Researcher: The target is a DUF982 domain-containing protein from Phyllobacteriaceae, with this sequence: MFLEAVVRTKRFRKPVIIQPGRIDRDRVVASVSDAAEVLLKDWPRPEGKSRRAAIEACLAVIRGEKPPRIARQAFIAAAKEARILLGEEI

The starting minibinder is: SRLARLEERFARKHRRYLAAVRRVANERLLERVFATQVELDREVERFVRLVERGRRRGRLSAREEARAERLLERILDRFDEATEELEARLAAQ

Modelled complex:
Amino acid sequence: MFLEAVVRTKRFRKPVIIQPGRIDRDRVVASVSDAAEVLLKDWPRPEGKSRRAAIEACLAVIRGEKPPRIARQAFIAAAKEARILLGEEI
Amino acid sequence: SRLARLEERFARKHRRYLAAVRRVANERLLERVFATQVELDREVERFVRLVERGRRRGRLSAREEARAERLLERILDRFDEATEELEARLAAQ
């Protein structure tokens, strides 16, 4: 089914785990859409260079120009810069 | 089937949508595209979960099929609306 492919081609092979605030629950970021949502809403350090790079990578995947691993890698870098990364290998 | 025909329509509308997204370069417009894309993906995921659940049981019931058709019709409309808005904003630049 084509609609399944539309969702699957934006899914990360391995999720990224973040904690956006000190008292917030962990968030599981498993797709480009999950990453885009977090990057656009409530990002703790919106002025960071890596946030912008991650947004561009997510867009490139949505456009069909890059594989989802490119967005995953850029998102991890942004989460590290913002000091909210908990896990990237689970 | 009617569901299969709706899925073929989706493929065409999705291609038109992606063509519009590829033209976006303005940062404010990118943020709008992302917000819309998150919403669209959630709708598509909802449809996919309904259909996959029915397939695991062997087939969709008549009620489930009618619901899947209504969801996909809504998804088609949402993609058309998103594409038309994006095209209008691109033309206004």

Modeller: Every structure and every effect on binding described here comes from computation, not from measurement.

Researcher: The first trial is p.Glu8Ala, in the binder's first helix. Compared with the starting design, has predicted binding improved?

Modeller: No, predicted binding is on a par. Neither glutamate nor alanine keeps a lasting contact with the target here, which probably explains the tolerance. A salt bridge appears between binder Glu45 and target Arg11 without evident benefit, and the starting design stays.

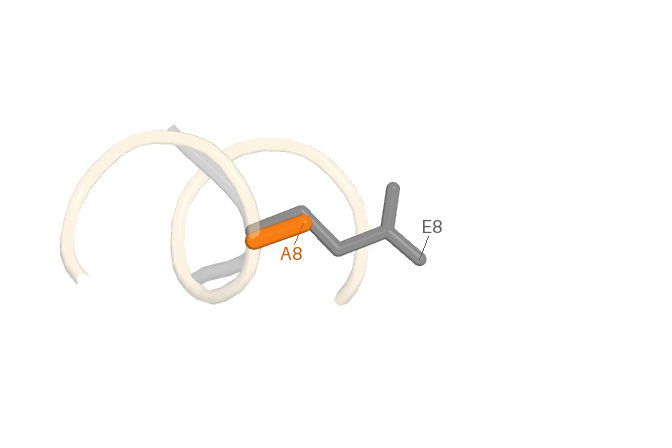
Close-up of p.Glu8Ala, with the old side chain gray and the new one orange; target residues are blue in close-ups, but none is near enough to appear here. In every panel, a dashed line is a polar contact in that particular model; the text follows the consensus of the predictions, so the two can differ.

Researcher: Do p.Arg22Glu in the first helix and p.Val51Phe in the second together strengthen modelled binding?

Modeller: No, modelled binding gets weaker. Binder Arg22 lies against target Arg63 and hydrogen-bonds to its backbone. Glutamate loses both contacts and puts a negative charge near target Glu65. Binder position 51 still touches target Met1, though binder Val48 no longer does. Repulsion is a plausible cause, but the two replacements are not tested separately.

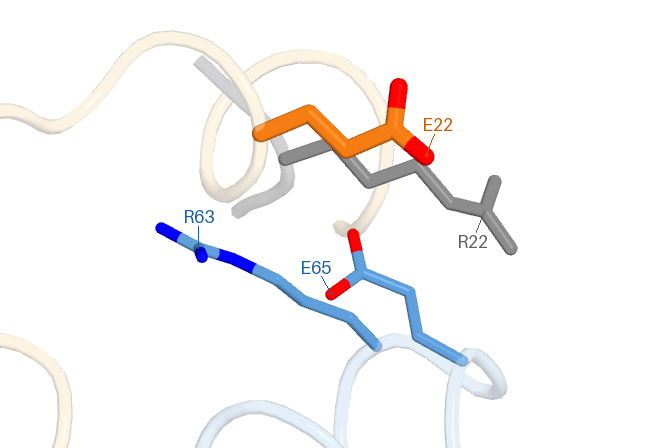
Close-up of p.Arg22Glu with target Arg63 and Glu65.

Researcher: Is the p.Phe34Trp variant, changed in the second helix, predicted to be the better binder?

Modeller: No, it is predicted worse. Binder Phe34 sits in a hydrophobic patch formed by target Ala36, Leu40, Ile55, Cys58, Leu59 and Ile62. Tryptophan reaches target Val32 but gives up Ile55, suggesting that the larger ring fits this surface less well.

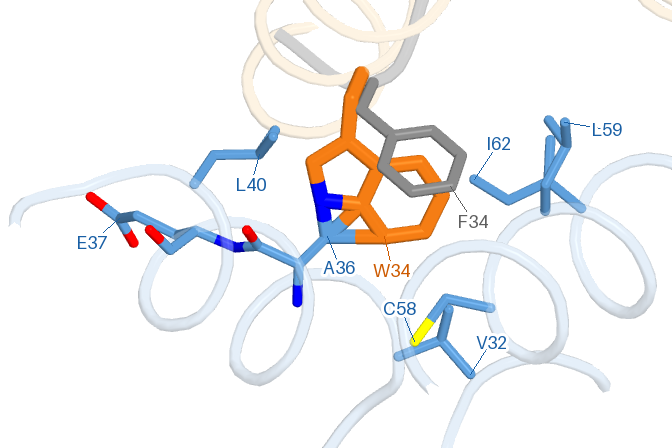
Close-up of p.Phe34Trp with target Val32, Ala36, Glu37, Leu40, Cys58, Leu59 and Ile62.

Researcher: Do p.Leu30Asp and p.Glu45Tyr, both in the second helix, improve predicted binding?

Modeller: No, they are predicted to make it worse. Binder Leu30 covers target Leu59, whereas aspartate finds no steady partner. Tyrosine at 45 keeps the contact with target Val7. Two salt bridges form elsewhere, but binder Val21 and Val24 lose their backbone hydrogen bonds to target Arg63, and binder Phe34 leaves target Ile62. Reduced hydrophobic cover may matter, though neither replacement can be blamed alone.

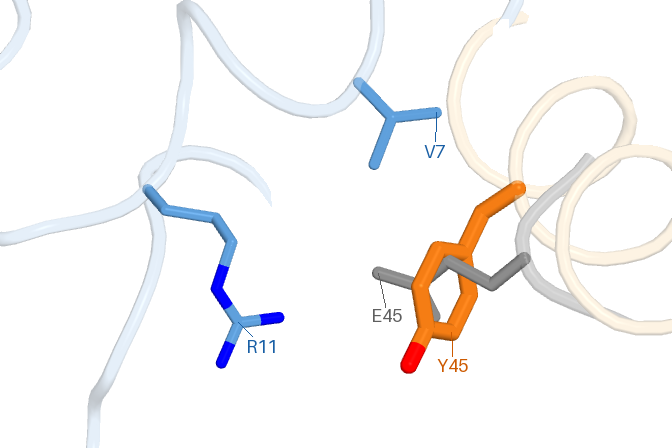
Close-up of p.Glu45Tyr with target Val7 and Arg11.

Researcher: Would p.Phe10Ile, in the first helix, hurt the binder's modelled grip on the target?

Modeller: Yes, it is expected to weaken binding. Binder Phe10 rests against target Phe2 and Leu3, while isoleucine reaches only Leu3. Binder Glu7, His14 and Val48 also lose contacts with the target's first few residues. The aromatic ring seems to provide reach that a shorter, branched side chain lacks.

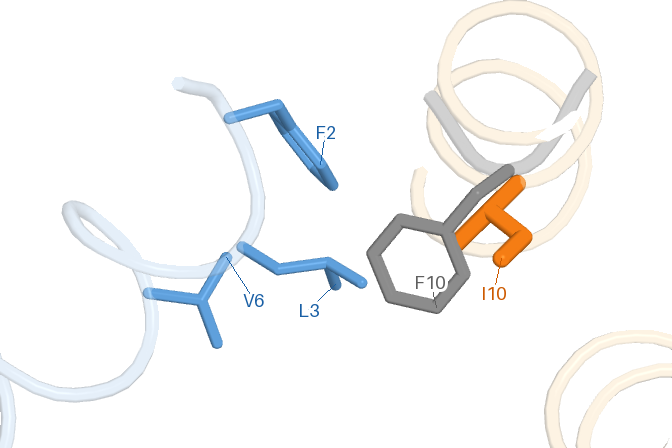
Close-up of p.Phe10Ile with target Phe2, Leu3 and Val6.

Researcher: Against the best design so far, has predicted binding improved with p.Glu7Leu, early in the first helix?

Modeller: No, predicted binding has declined. Binder Glu7 lies against target Met1 and Leu3, and leucine only grazes them. The salt bridge from binder Asp41 to target Lys10 also goes. Despite its nonpolar neighbours, this position apparently needs something other than a hydrophobic side chain.

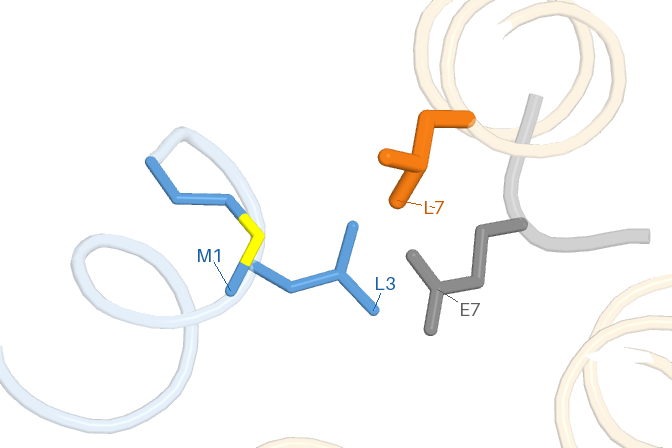
Close-up of p.Glu7Leu with target Met1 and Leu3.

Researcher: Does p.Glu7Lys, at the same position, strengthen modelled binding?

Modeller: No, modelled binding gets far weaker. Lysine keeps the contact with target Leu3 but loses Met1, as do binder Phe47, Val48 and Val51. A target helix begins here, and the amino end of a helix carries partial positive charge, so a positive side chain is probably a poor match.

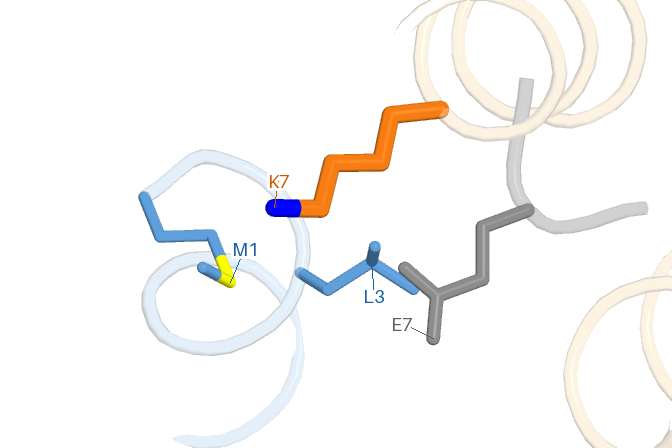
Close-up of p.Glu7Lys with target Met1 and Leu3.

Researcher: Is the variant with p.Glu27Met and p.Phe34Leu, both in the second helix, predicted to be the better binder?

Modeller: Yes, it is predicted better. Binder Glu27 forms a salt bridge with target Arg52, whereas methionine lies along Arg52 and Ile55. Leucine at 34 keeps target Ala36, Leu40, Ile55 and Cys58 but releases Leu59 and Ile62. Binder Glu31 also gains a salt bridge to target Arg51 and a contact with Ile55. Flexible nonpolar side chains may settle more easily on this patch, though the credit cannot be divided. Both replacements are carried forward.

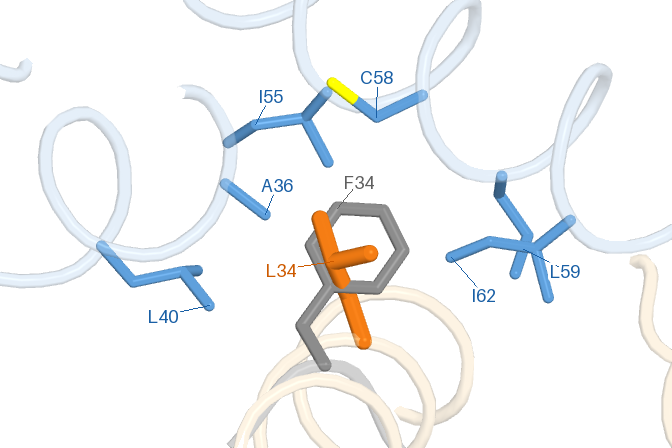
Close-up of p.Phe34Leu with target Ala36, Leu40, Ile55, Cys58, Leu59 and Ile62.

Researcher: Does adding p.Val21Arg, in the first helix, improve predicted binding?

Modeller: No, it makes predicted binding far worse. The backbone at 21 still hydrogen-bonds to target Arg63, but the new side chain brings a second positive charge close to it. Binder Arg22 and Val24 lose their hydrogen bonds to that same target residue, so repulsion probably unsettles the whole cluster.

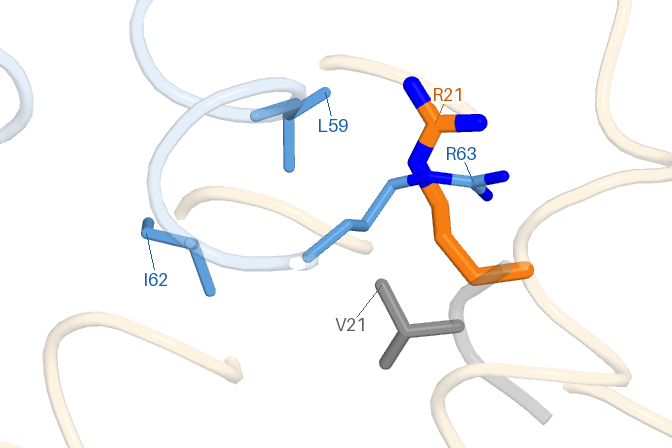
Close-up of p.Val21Arg with target Leu59, Ile62 and Arg63.

Researcher: Would p.Asp41Trp, in the middle of the second helix, hurt the modelled grip?

Modeller: Yes, it is expected to weaken binding greatly. Binder Asp41 makes a salt bridge with target Lys10 and a hydrogen bond to Ser33. Tryptophan trades these for packing against target Val6, Val7 and Lys10, while binder Glu7, His14 and Val21 lose contacts. The bulky ring likely disturbs the first helix's fit as well as removing useful polar interactions.

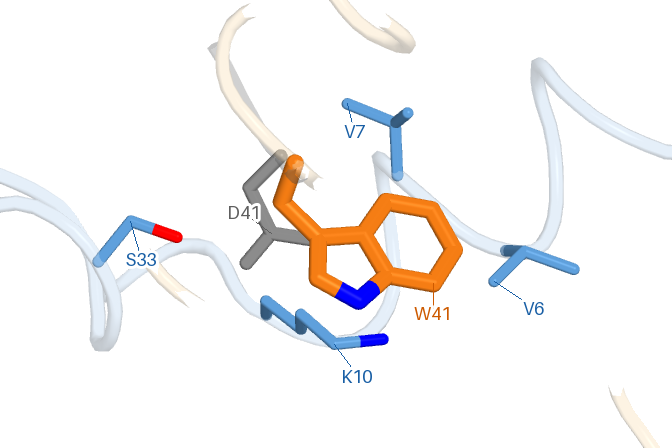
Close-up of p.Asp41Trp with target Val6, Val7, Lys10 and Ser33.

Researcher: Compared with the best design so far, has predicted binding improved with p.Glu7Phe in the first helix?

Modeller: No, predicted binding has declined. In this design binder Glu7 touches only target Leu3, and phenylalanine adds Met1. The contacts alone do not explain the decline, although losing the negative charge may contribute.

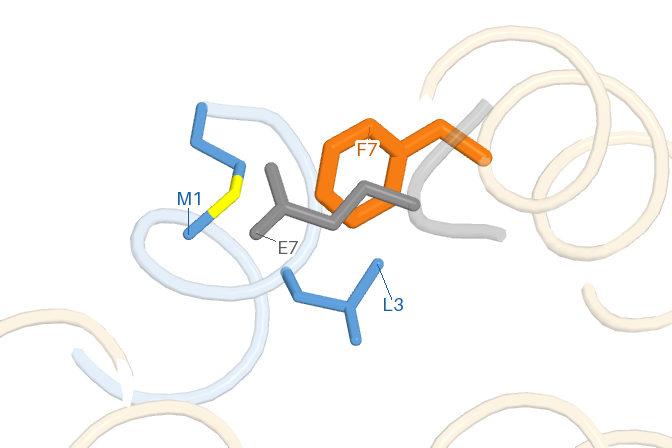
Close-up of p.Glu7Phe with target Met1 and Leu3.

Researcher: Does p.Gln37Glu, in the second helix, strengthen modelled binding?

Modeller: No, modelled binding gets weaker. Glutamate keeps glutamine's contact with target Ile62 and adds a salt bridge to Lys10, while binder Arg42 loses its bridge to target Asp34. One possible reading is that the new pairing does not repay the cost of holding a charge beside a hydrophobic surface.

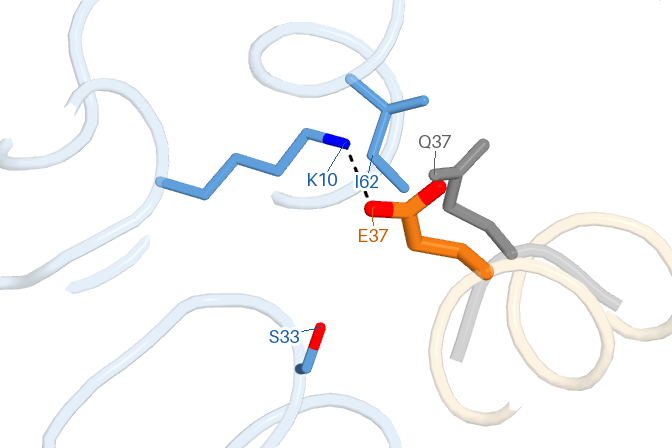
Close-up of p.Gln37Glu with target Lys10, Ser33 and Ile62.

Researcher: Is the variant combining p.Phe10Ile in the first helix with p.Arg42Glu in the second predicted to be the better binder?

Modeller: No, it is predicted worse. Isoleucine again fails to reach target Phe2. Binder Arg42 forms salt bridges with target Asp34 and Glu37, and glutamate replaces them with a like charge near Glu37. Both changes look unfavorable, but p.Phe10Ile is already a setback alone, so the share due to the charge reversal is unknown.

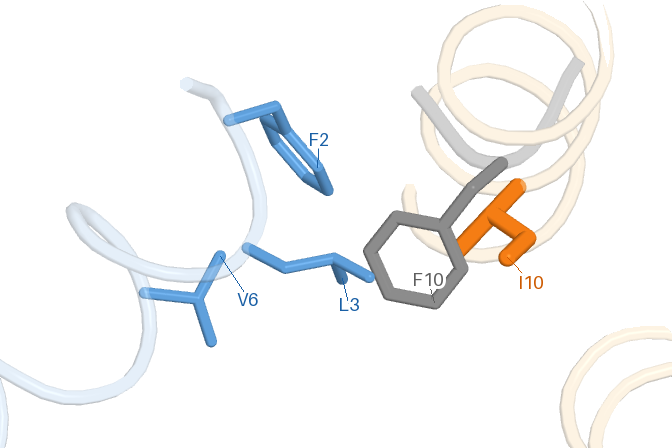
Close-up of p.Phe10Ile with target Phe2, Leu3 and Val6.

Researcher: Does p.Glu7Asp, in the first helix, improve predicted binding?

Modeller: Yes, predicted binding improves. Where glutamate touches only target Leu3, aspartate meets Met1, Phe2 and Leu3 and hydrogen-bonds to the backbone of the latter two. The shorter acid seems well placed to cap the exposed amide groups at the start of the target helix, which leucine, lysine and phenylalanine cannot do. Elsewhere, binder Arg55 gains a salt bridge to target Glu4, and binder Val51 leaves target Met1. Asp7 joins Met27 and Leu34 in the best design so far.

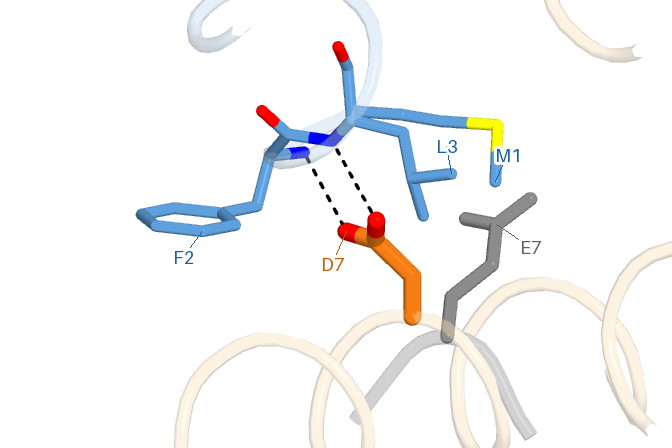
Close-up of p.Glu7Asp with target Met1, Phe2 and Leu3.

Researcher: Would p.Val21Tyr in the first helix, together with p.Leu30Arg in the second, hurt the modelled grip?

Modeller: No, binding is expected to hold about steady. Tyrosine exchanges valine's backbone hydrogen bond to target Arg63 for packing against Leu59, Ile62 and Arg63. Arginine keeps leucine's contact with target Leu59 and adds a salt bridge to Glu56. However, binder Val24 loses its hydrogen bond to target Arg63, and binder Met27 leaves target Arg52. Gains and losses may cancel, and neither replacement is kept.

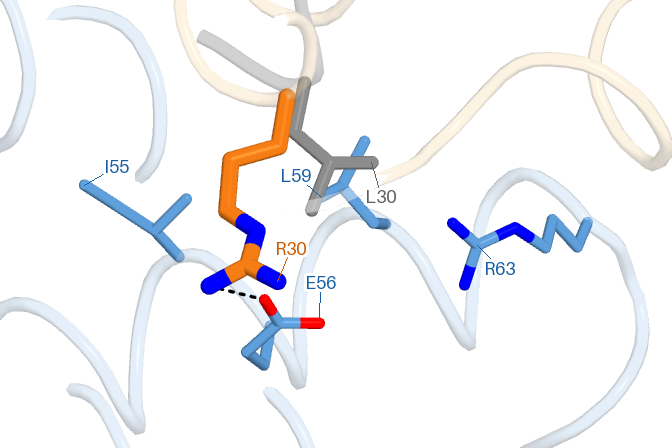
Close-up of p.Leu30Arg with target Ile55, Glu56, Leu59 and Arg63.

Researcher: Against the best design so far, has predicted binding improved with p.Gln37Tyr in the second helix?

Modeller: Yes, predicted binding has improved. Tyrosine retains glutamine's contact with target Ile62 and also lies against Lys10. The gain comes despite binder Val21 losing its hydrogen bond to target Arg63 and binder Val38 parting from target Ala36 and Glu37. A neutral ring may suit isoleucine and the hydrocarbon stem of lysine better than glutamate's charge does. This replacement is kept.

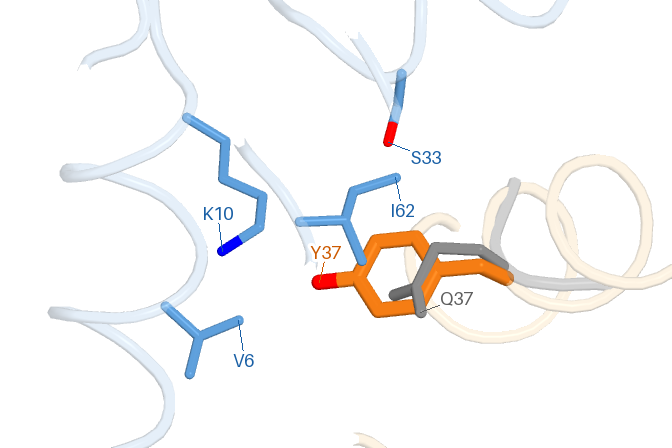
Close-up of p.Gln37Tyr with target Val6, Lys10, Ser33 and Ile62.

Researcher: Which design is best overall?

Modeller: The one carrying p.Glu7Asp, p.Glu27Met, p.Phe34Leu and p.Gln37Tyr. It is predicted to bind far better than the start, and its interface is modelled with confidence.

Its sequence is: SRLARLDERFARKHRRYLAAVRRVANMRLLERVLATYVELDREVERFVRLVERGRRRGRLSAREEARAERLLERILDRFDEATEELEARLAAQ

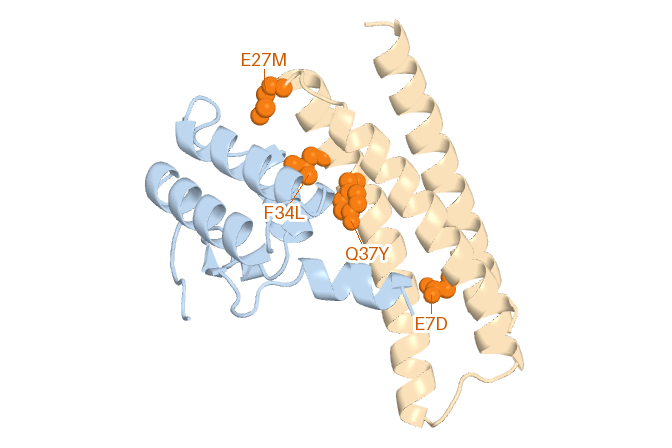
The whole final complex, with the target pale blue, the binder pale orange and the side chains that differ from the start as orange spheres.

Researcher: What does this target want from a binder?

Modeller: At the target's amino end, the predictions favor aspartate at binder position 7 to bond with the backbone, and an aromatic ring at 10 to cover target Phe2 and Leu3. On the hydrophobic patch around target Leu40 and Ile55, they favor methionine at 27 and leucine at 34 as a pair. At 37 they favor tyrosine, spanning target Lys10 and Ile62.

They also support keeping the binder's small, polar Asp41 beside target Ser33. With less certainty, because the evidence comes from paired replacements, they favor binder Arg22 by target Arg63, binder Arg42 opposite target Asp34 and Glu37, and a side chain at 30 with enough hydrocarbon to cover target Leu59.

The predictions argue against nonpolar or positive residues at binder position 7, isoleucine at 10, arginine at 21, glutamate at 37 and tryptophan at 34 or 41, and more tentatively against acids at 22, 30 and 42. An extra contact or salt bridge is not enough by itself: the favored side chains appear to match both the local shape and the local charge.